Side-chain swaps in a nanobody against a clostridial PRD domain protein

A histidine, set on a helix among methionines and other greasy side chains, marks the site studied here on the target, a PRD domain protein from Clostridia. The binder is a nanobody. All structures and binding effects below are inferred by computation, not observed in experiments.

Target sequence: MDINNRIKILYDGGVIDGKVRDLALKTAAWLSQMGINVEDEKGNMFITHLAMSFQRIKDGNTVEALEDFIIDELQNNKNYPKAQDFIDFIEKEGKIKLPESEKGYILLHICSLMEKEC

Starting binder: QVQLQESGGGLVQAGGSLRLSCKASGITFSNKLMTWYRQAPGKERELVALISPSGNNSTVDSVKGRFTISRDNVQNTVYLEMNNLKPEDTAVYYCNAGVDVRFPDYWGQGTQVTVSS

Here is the predicted structure of the unmutated complex.
């Protein structure tokens, strides 16, 4: 599905507000620019999950920190530097500071998605 | 063990109505974004409707005004009320449950909806 239409459906459905919609649109564009397919089912679902995370964080419903062994797995992932660029983009464009626990979950998911892009 | 079980599919004539149900077990249903997808033969699976944990919902333009999604967080069930059915609505309908980047999505096995002219 066209990713912009997917994000519109989330906004129209009241799943996300206008600020989260705008950040999700910019994030999808950034991923597409980096060669990550956001138009297939997996890409559509990643953006949906990311938008839901943004809305939950914005609402103040943050999660517990990652376990230390999971943090170590992330740091040993070959895509970790690229995944950090993604976090930096989100924080810059959203004018937000993601809690460390939330960064960990986002990093885990995007590293996994980057491994599937050959 | 997570299970999503769709039901309520079947054969119906054009202009008719069906109500699909998807009962969830083994998950915290109340915090899930619930989504209906459909897949017609030879086509990619497509979004139909979604409903947030709080009950806010949306449908794609092709079914707007004909399909209504709802949920019952006590019965752990999401519904798709389908009215004024058309032959192009013929598909296997799938239920999906998701939260955010922390968790994988769950899929049901699907229920067949067939709309004859």
């Amino acid at each position: 599905m066209d990713i912009n239409n997917r994000i519109k459906i989330l906004y129209d459905g009241g799943v996300i507000d206008g600020k989260v919609r705008d950040l999700a649109l910019k994030t999808a564009a950034w991923l597409s620019q980096m060669g990550i397919n956001v138009e297939d089912e997996k890409g559509n679902m990643f953006i949906t999950h990311l938008a839901m995370s943004f809305q939950r964080i914005k609402d103040g419903n943050t999660v517990e920190a990652l376990e230390d062994f999971i943090i170590d797995e992330l740091q040993n992932n070959k895509n970790y530097p690229k995944a950090q660029d993604f976090i930096d983009f989100i924080e810059k464009e959203g004018k937000i500071k993601l809690p460390e626990s939330e960064k960990g979950y986002i990093l885990l998911h995007i590293c996994s998605l980057m491994e599937k892009e050959c | 063990q997570v299970q999503l079980q769709e039901s309520g599919g079947g054969l119906v004539q054009a202009g008719g109505s069906l109500r699909l149900s998807c009962k969830a077990s083994g998950i915290t249903f109340s915090n899930k974004l619930m989504t209906w997808y459909r897949q017609a033969p030879g086509k990619e699976r497509e979004l139909v409707a979604l409903i947030s944990p709080s009950g806010n919902n949306s449908t794609v333009d092709s079914v707007k005004g004909r399909f209504t999604i709802s949920r019952d967080n006590v019965q752990n069930t999401v519904y798709l009320e389908m009215n004024n059915l058309k032959p192009e609505d013929t598909a296997v309908y799938y239920c999906n449950a998701g939260v955010d980047v922390r968790f994988p999505d769950y899929w049901g096995q699907g229920t067949q909806v067939t709309v004859s002219s």

Numbering runs sequentially along each chain and follows no antibody scheme. At the start, the binder's CDR3 loop lies against that histidine, target His49, while CDR2 and the framework reach toward target Ile9. Each variant is built on the running best, initially the starting binder, and replaces it only if predicted to bind better.

Val99Met with Asp100Ile, in the binder's CDR3, is predicted to weaken binding greatly. Val99 only grazes target Met52, but Asp100 rests on target Met52 and Ser53 and forms a salt bridge with target Arg56. The variant has no reliable modelled pose. Losing the charge pair may contribute, though the swaps cannot be separated.

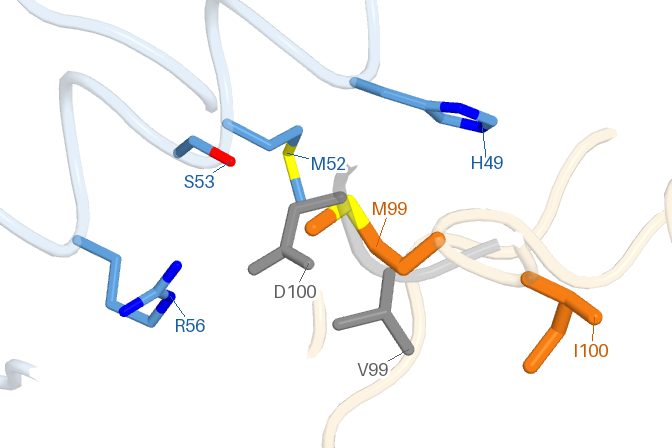
Val99Met and Asp100Ile overlaid near target His49, Met52, Ser53 and Arg56, with old side chains gray, new ones orange and target residues blue. In every panel, a dashed line is a polar contact in that particular model; the description keeps to bonds found in a majority of the models.

What the Leu50Ser and Asp100Arg variant does to predicted binding is reduce it sharply. Binder Leu50, in CDR2, covers target Ile9, which a small polar serine would do poorly, and arginine would bring a like charge toward target Arg56. Either could explain why no dependable pose emerges.

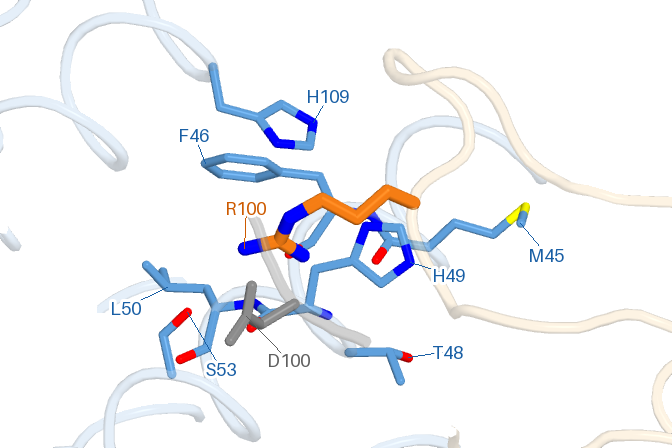
Asp100Arg overlaid near target His49, Leu50, Ser53 and His109.

According to the prediction, Ser58Ala makes the binder better at holding the target. This CDR2 serine brushes target Ile9, Asp12 and Gly13, and alanine brushes Ile9 and Gly13. Shedding a hydroxyl beside a greasy side chain may help, but such light contacts explain little. This variant becomes the running best.

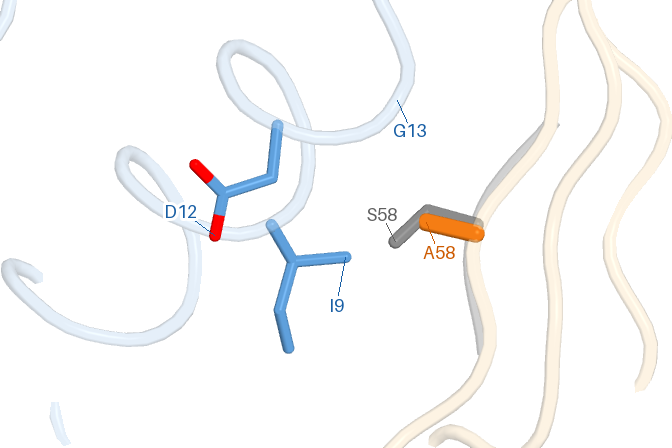
Ser58Ala beside target Ile9, Asp12 and Gly13.

Two swaps are made in CDR3: Val101Gln and Asp105Tyr. The computed outcome is a decline in binding. Val101 sits in a largely hydrophobic patch of target His49, Leu50, Ser53, Tyr105, Ile106 and His109, held also by backbone hydrogen bonds. The pose shifts, and glutamine merely skims target Glu64 and Leu66. The new tyrosine replaces a hydrogen bond to target His49 with bonds to the backbone of target Met45 and Phe46, apparently without compensating for the lost grip.

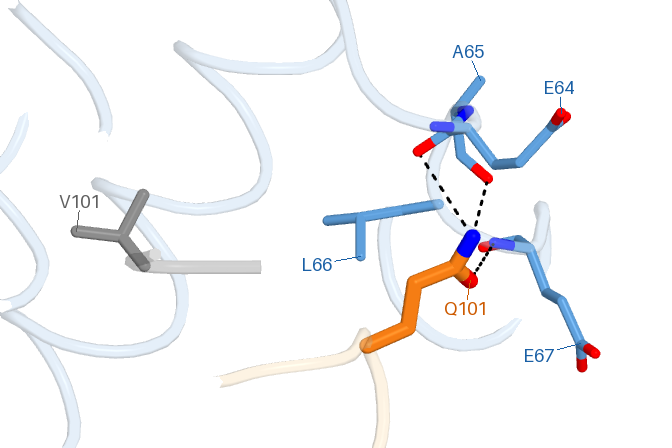
Val101Gln overlaid near target Glu64, Ala65, Leu66 and Glu67.

Val101Ile, alone in CDR3, is expected to weaken binding severely. Isoleucine stays in the patch but loses contact with target Leu50 and Ser53 and the backbone bond to target His49. Binder Asp100 also loses its packing and its salt bridge, suggesting that one extra carbon reseats the loop.

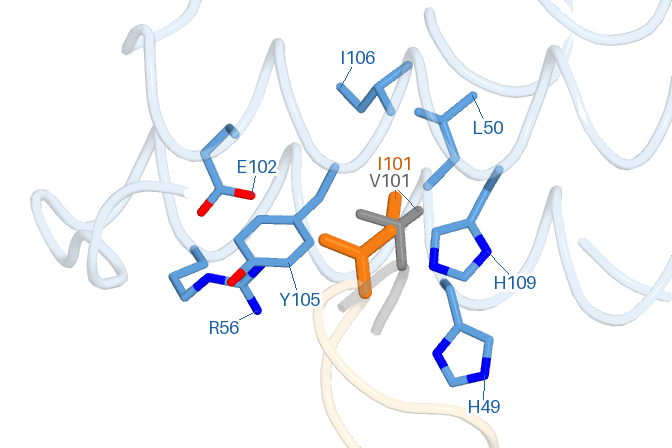
Val101Ile among target His49, Leu50, Tyr105, Ile106 and His109.

Relative to the running best, the Asn56Gln and Asp105Gly variant reduces modelled binding steeply. Binder Asn56, in CDR2, hydrogen-bonds to the backbone of target Gly14, and binder Asp105 bonds to target His49 while resting on target Met45. Lengthening one side chain and deleting the other may disturb both anchors, and the pose becomes uncertain.

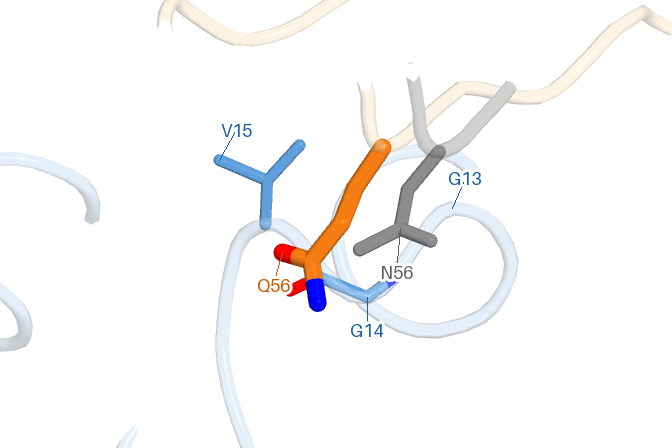
Asn56Gln beside target Gly13, Gly14 and Val15.

The prediction is that Asn57Arg makes the binder worse at holding the target. This CDR2 asparagine shares a backbone-to-backbone hydrogen bond with target Gly13. Arginine loses it and only grazes target Asp12 and Gly13, forming no salt bridge in exchange.

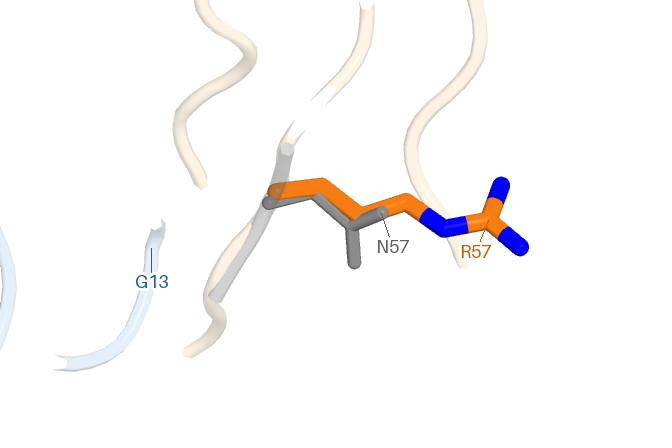
Asn57Arg beside target Gly13.

CDR3 receives two swaps, Val99Ile and Val101Ile, and the predicted outcome is a large decline in binding. No credible pose remains to replace the contacts of the two valines. Val101Ile is damaging alone, so the effect of Val99Ile is unknown.

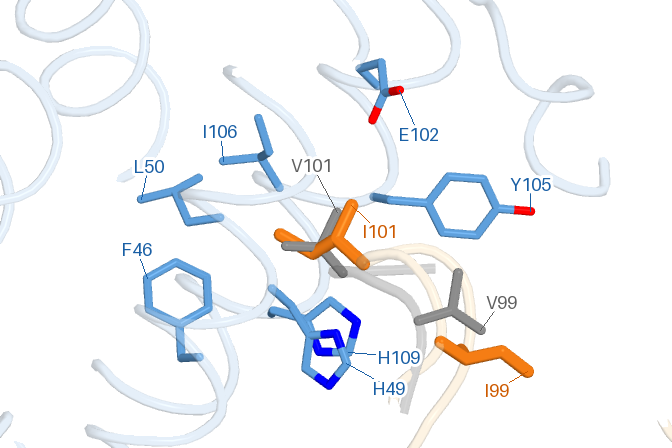
Val99Ile and Val101Ile near target Phe46, His49, Leu50 and His109.

Arg102Ile, also in CDR3, is computed to weaken binding greatly. The arginine lies against target Arg56, Val63 and Tyr105. Isoleucine would remove a like-charge pairing, yet the variant finds no settled pose. Branching near the backbone may suit this loop poorly, but the contacts give no firm answer.

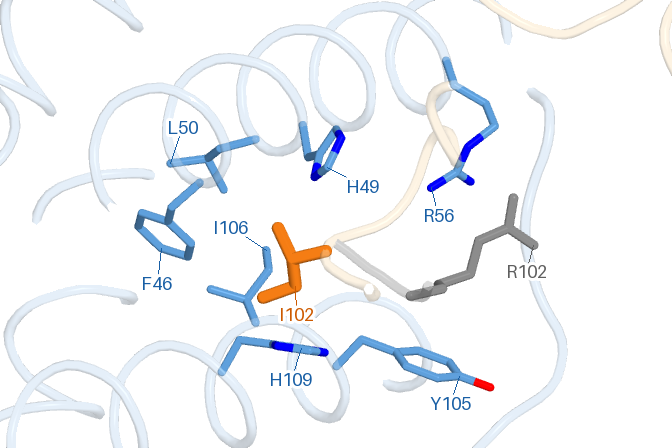
Arg102Ile near target His49, Arg56, Tyr105 and His109.

What the Gly98Ala and Val101Tyr variant does to predicted binding is improve it. Glycine has no steady contact, whereas alanine lightly meets target His49 and Met52. Tyrosine keeps much of valine's patch and adds hydrogen bonds to target Glu102, including its backbone, so bulk alone is evidently no obstacle here. Binder Ala58 and Val60 gain packing on target Asp12 and Ile9, while binder Asn56 and Asp100 lose some of theirs. Both swaps are carried forward, their separate contributions unresolved.

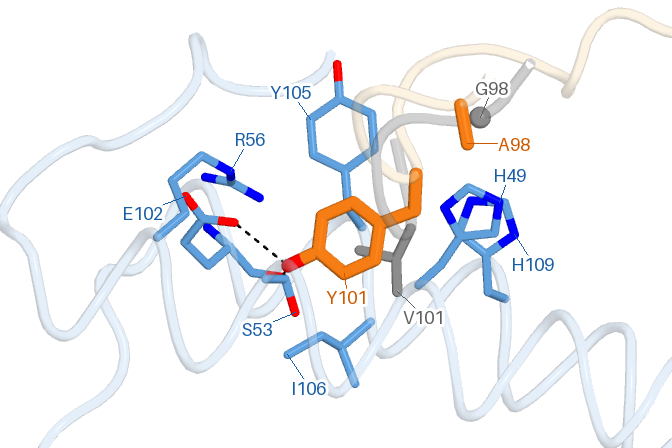
Gly98Ala and Val101Tyr near target His49, Ser53, Glu102, Tyr105 and His109.

According to the prediction, Phe103Trp with Pro104Ile makes the binder better at holding the target. Neither original CDR3 residue makes steady contact. Tryptophan now lies against target Phe46, His49, Leu50, Tyr105, Ile106 and His109, a surface that plausibly suits its broad ring, while isoleucine just reaches target His49. Binder Tyr101 moves from target His49 and Ser53 onto target Val63, and binder Asp100 regains its salt bridge. The pair joins the running best.

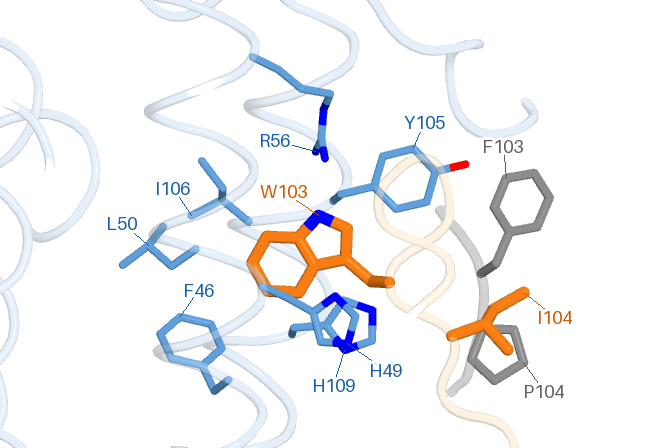
Phe103Trp and Pro104Ile overlaid near target Phe46, His49, Leu50, Tyr105, Ile106 and His109.

The binder takes Asn57Thr in CDR2 and Arg102Gly in CDR3. The modelled outcome is a decline in binding. Position 57 skims target Asp12 and Gly13 both before and after, and position 102 stays in faint contact with target Tyr105. These contacts do not account for the loss, though glycine might loosen the loop.

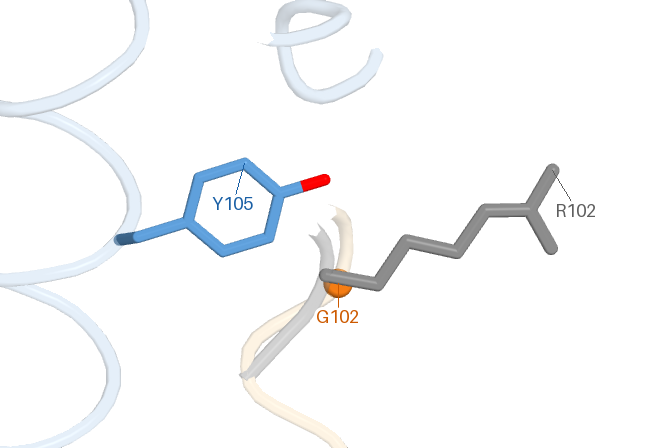
Arg102Gly beside target Tyr105.

Leu33Thr, in CDR1, is predicted to leave binding about as it is. Leucine spans target Val15 and Met52, and the shorter threonine keeps only Val15. New contacts with target Gly13, packing by binder Leu50 and a hydrogen bond from binder Ser52, may offset that loss. Leucine is retained.

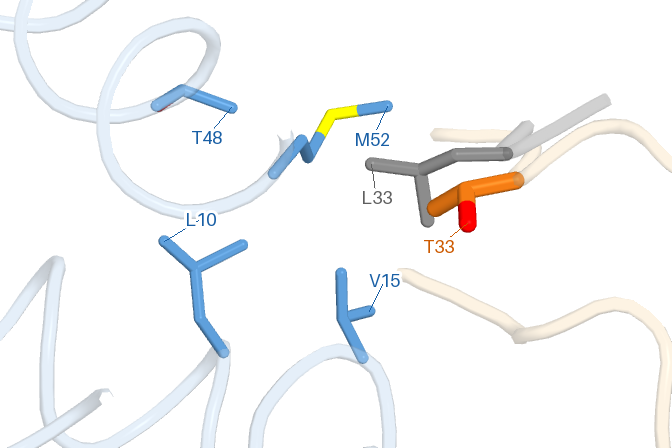
Leu33Thr among target Leu10, Val15, Thr48 and Met52.

The effect of Leu33Phe with Leu50Met on computed binding is a sharp reduction. These binder leucines cover target Val15, Met52 and Ile9. Both replacements are hydrophobic, yet the variant cannot be placed with confidence, which suggests that shape matters at one or both positions.

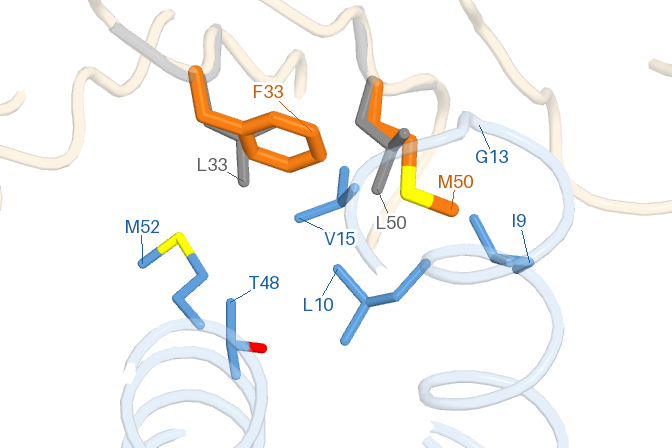
Leu33Phe and Leu50Met overlaid near target Ile9, Val15 and Met52.

As modelled, Leu33Tyr with Arg102Lys makes the binder worse at holding the target. Tyrosine keeps leucine's contacts with target Val15 and Met52, and lysine, like arginine, brushes target Tyr105, adding a graze of target Glu64. The framework even gains packing, so the contacts leave this decline unexplained.

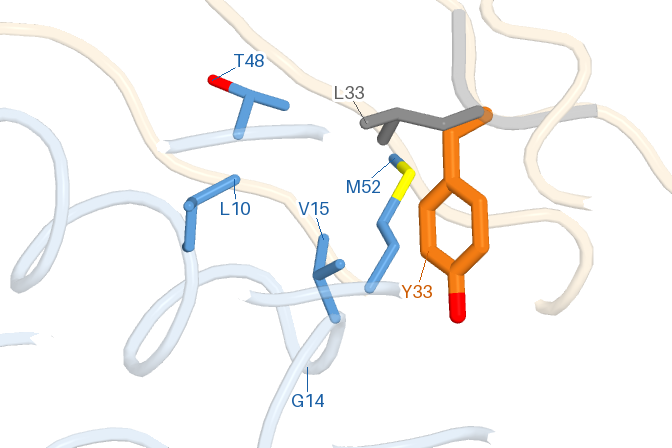
Leu33Tyr among target Leu10, Val15, Thr48 and Met52.

A swap is made at the base of CDR3: Asn96Ser. The expected outcome is a decline in binding. Asparagine lightly touches target Met45, and serine makes no steady contact. So small a loss may not be the whole cause, and the asparagine could also support the loop.

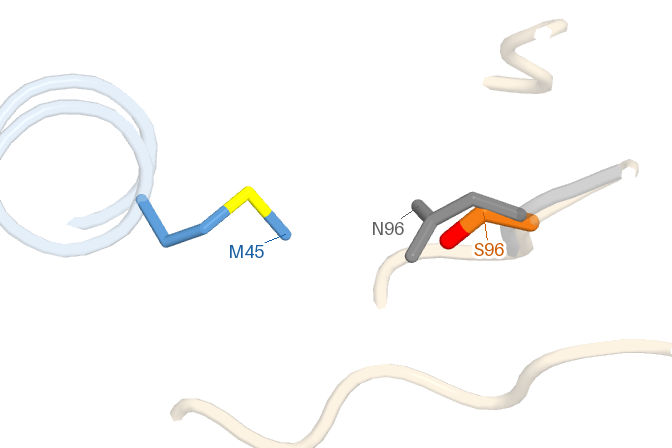
Asn96Ser near target Met45.

The overall best carries Ser58Ala, Gly98Ala, Val101Tyr, Phe103Trp and Pro104Ile. It is predicted to bind far better than the starting binder, with a confidently modelled interface.

Final binder: QVQLQESGGGLVQAGGSLRLSCKASGITFSNKLMTWYRQAPGKERELVALISPSGNNATVDSVKGRFTISRDNVQNTVYLEMNNLKPEDTAVYYCNAAVDYRWIDYWGQGTQVTVSS

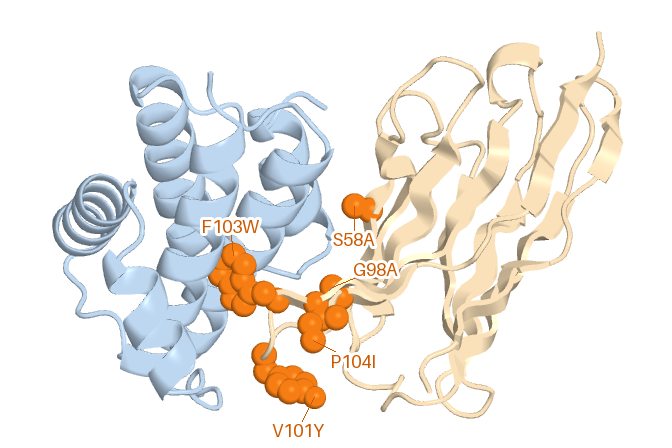
The whole final complex, with the target pale blue, the binder pale orange and side chains that differ from the start as orange spheres.

The predictions favor a large aromatic side chain on the patch around target Phe46, His49, Leu50, Tyr105, Ile106 and His109. Binder Trp103, introduced together with Ile104, supplies it, with binder Tyr101 alongside on target Val63. They also favor keeping two flanking aspartates, binder Asp100 paired with target Arg56 and binder Asp105 bonded to target His49, although neither is swapped alone.

Around target Ile9, Val15 and Met52, the preference is for modest nonpolar side chains: binder Leu47, Leu50, Ala58 and Leu33, the last replaceable by threonine. In the binder's framework, Tyr37 bonds to target Arg6 and Arg45 pairs with target Glu41, both untested by swaps. The predictions argue against isoleucine at binder positions 101 and 102, arginine at 57 and serine at 96. Aromatic rings at 33 and other replacements for Arg102 also fare poorly, though only in paired swaps.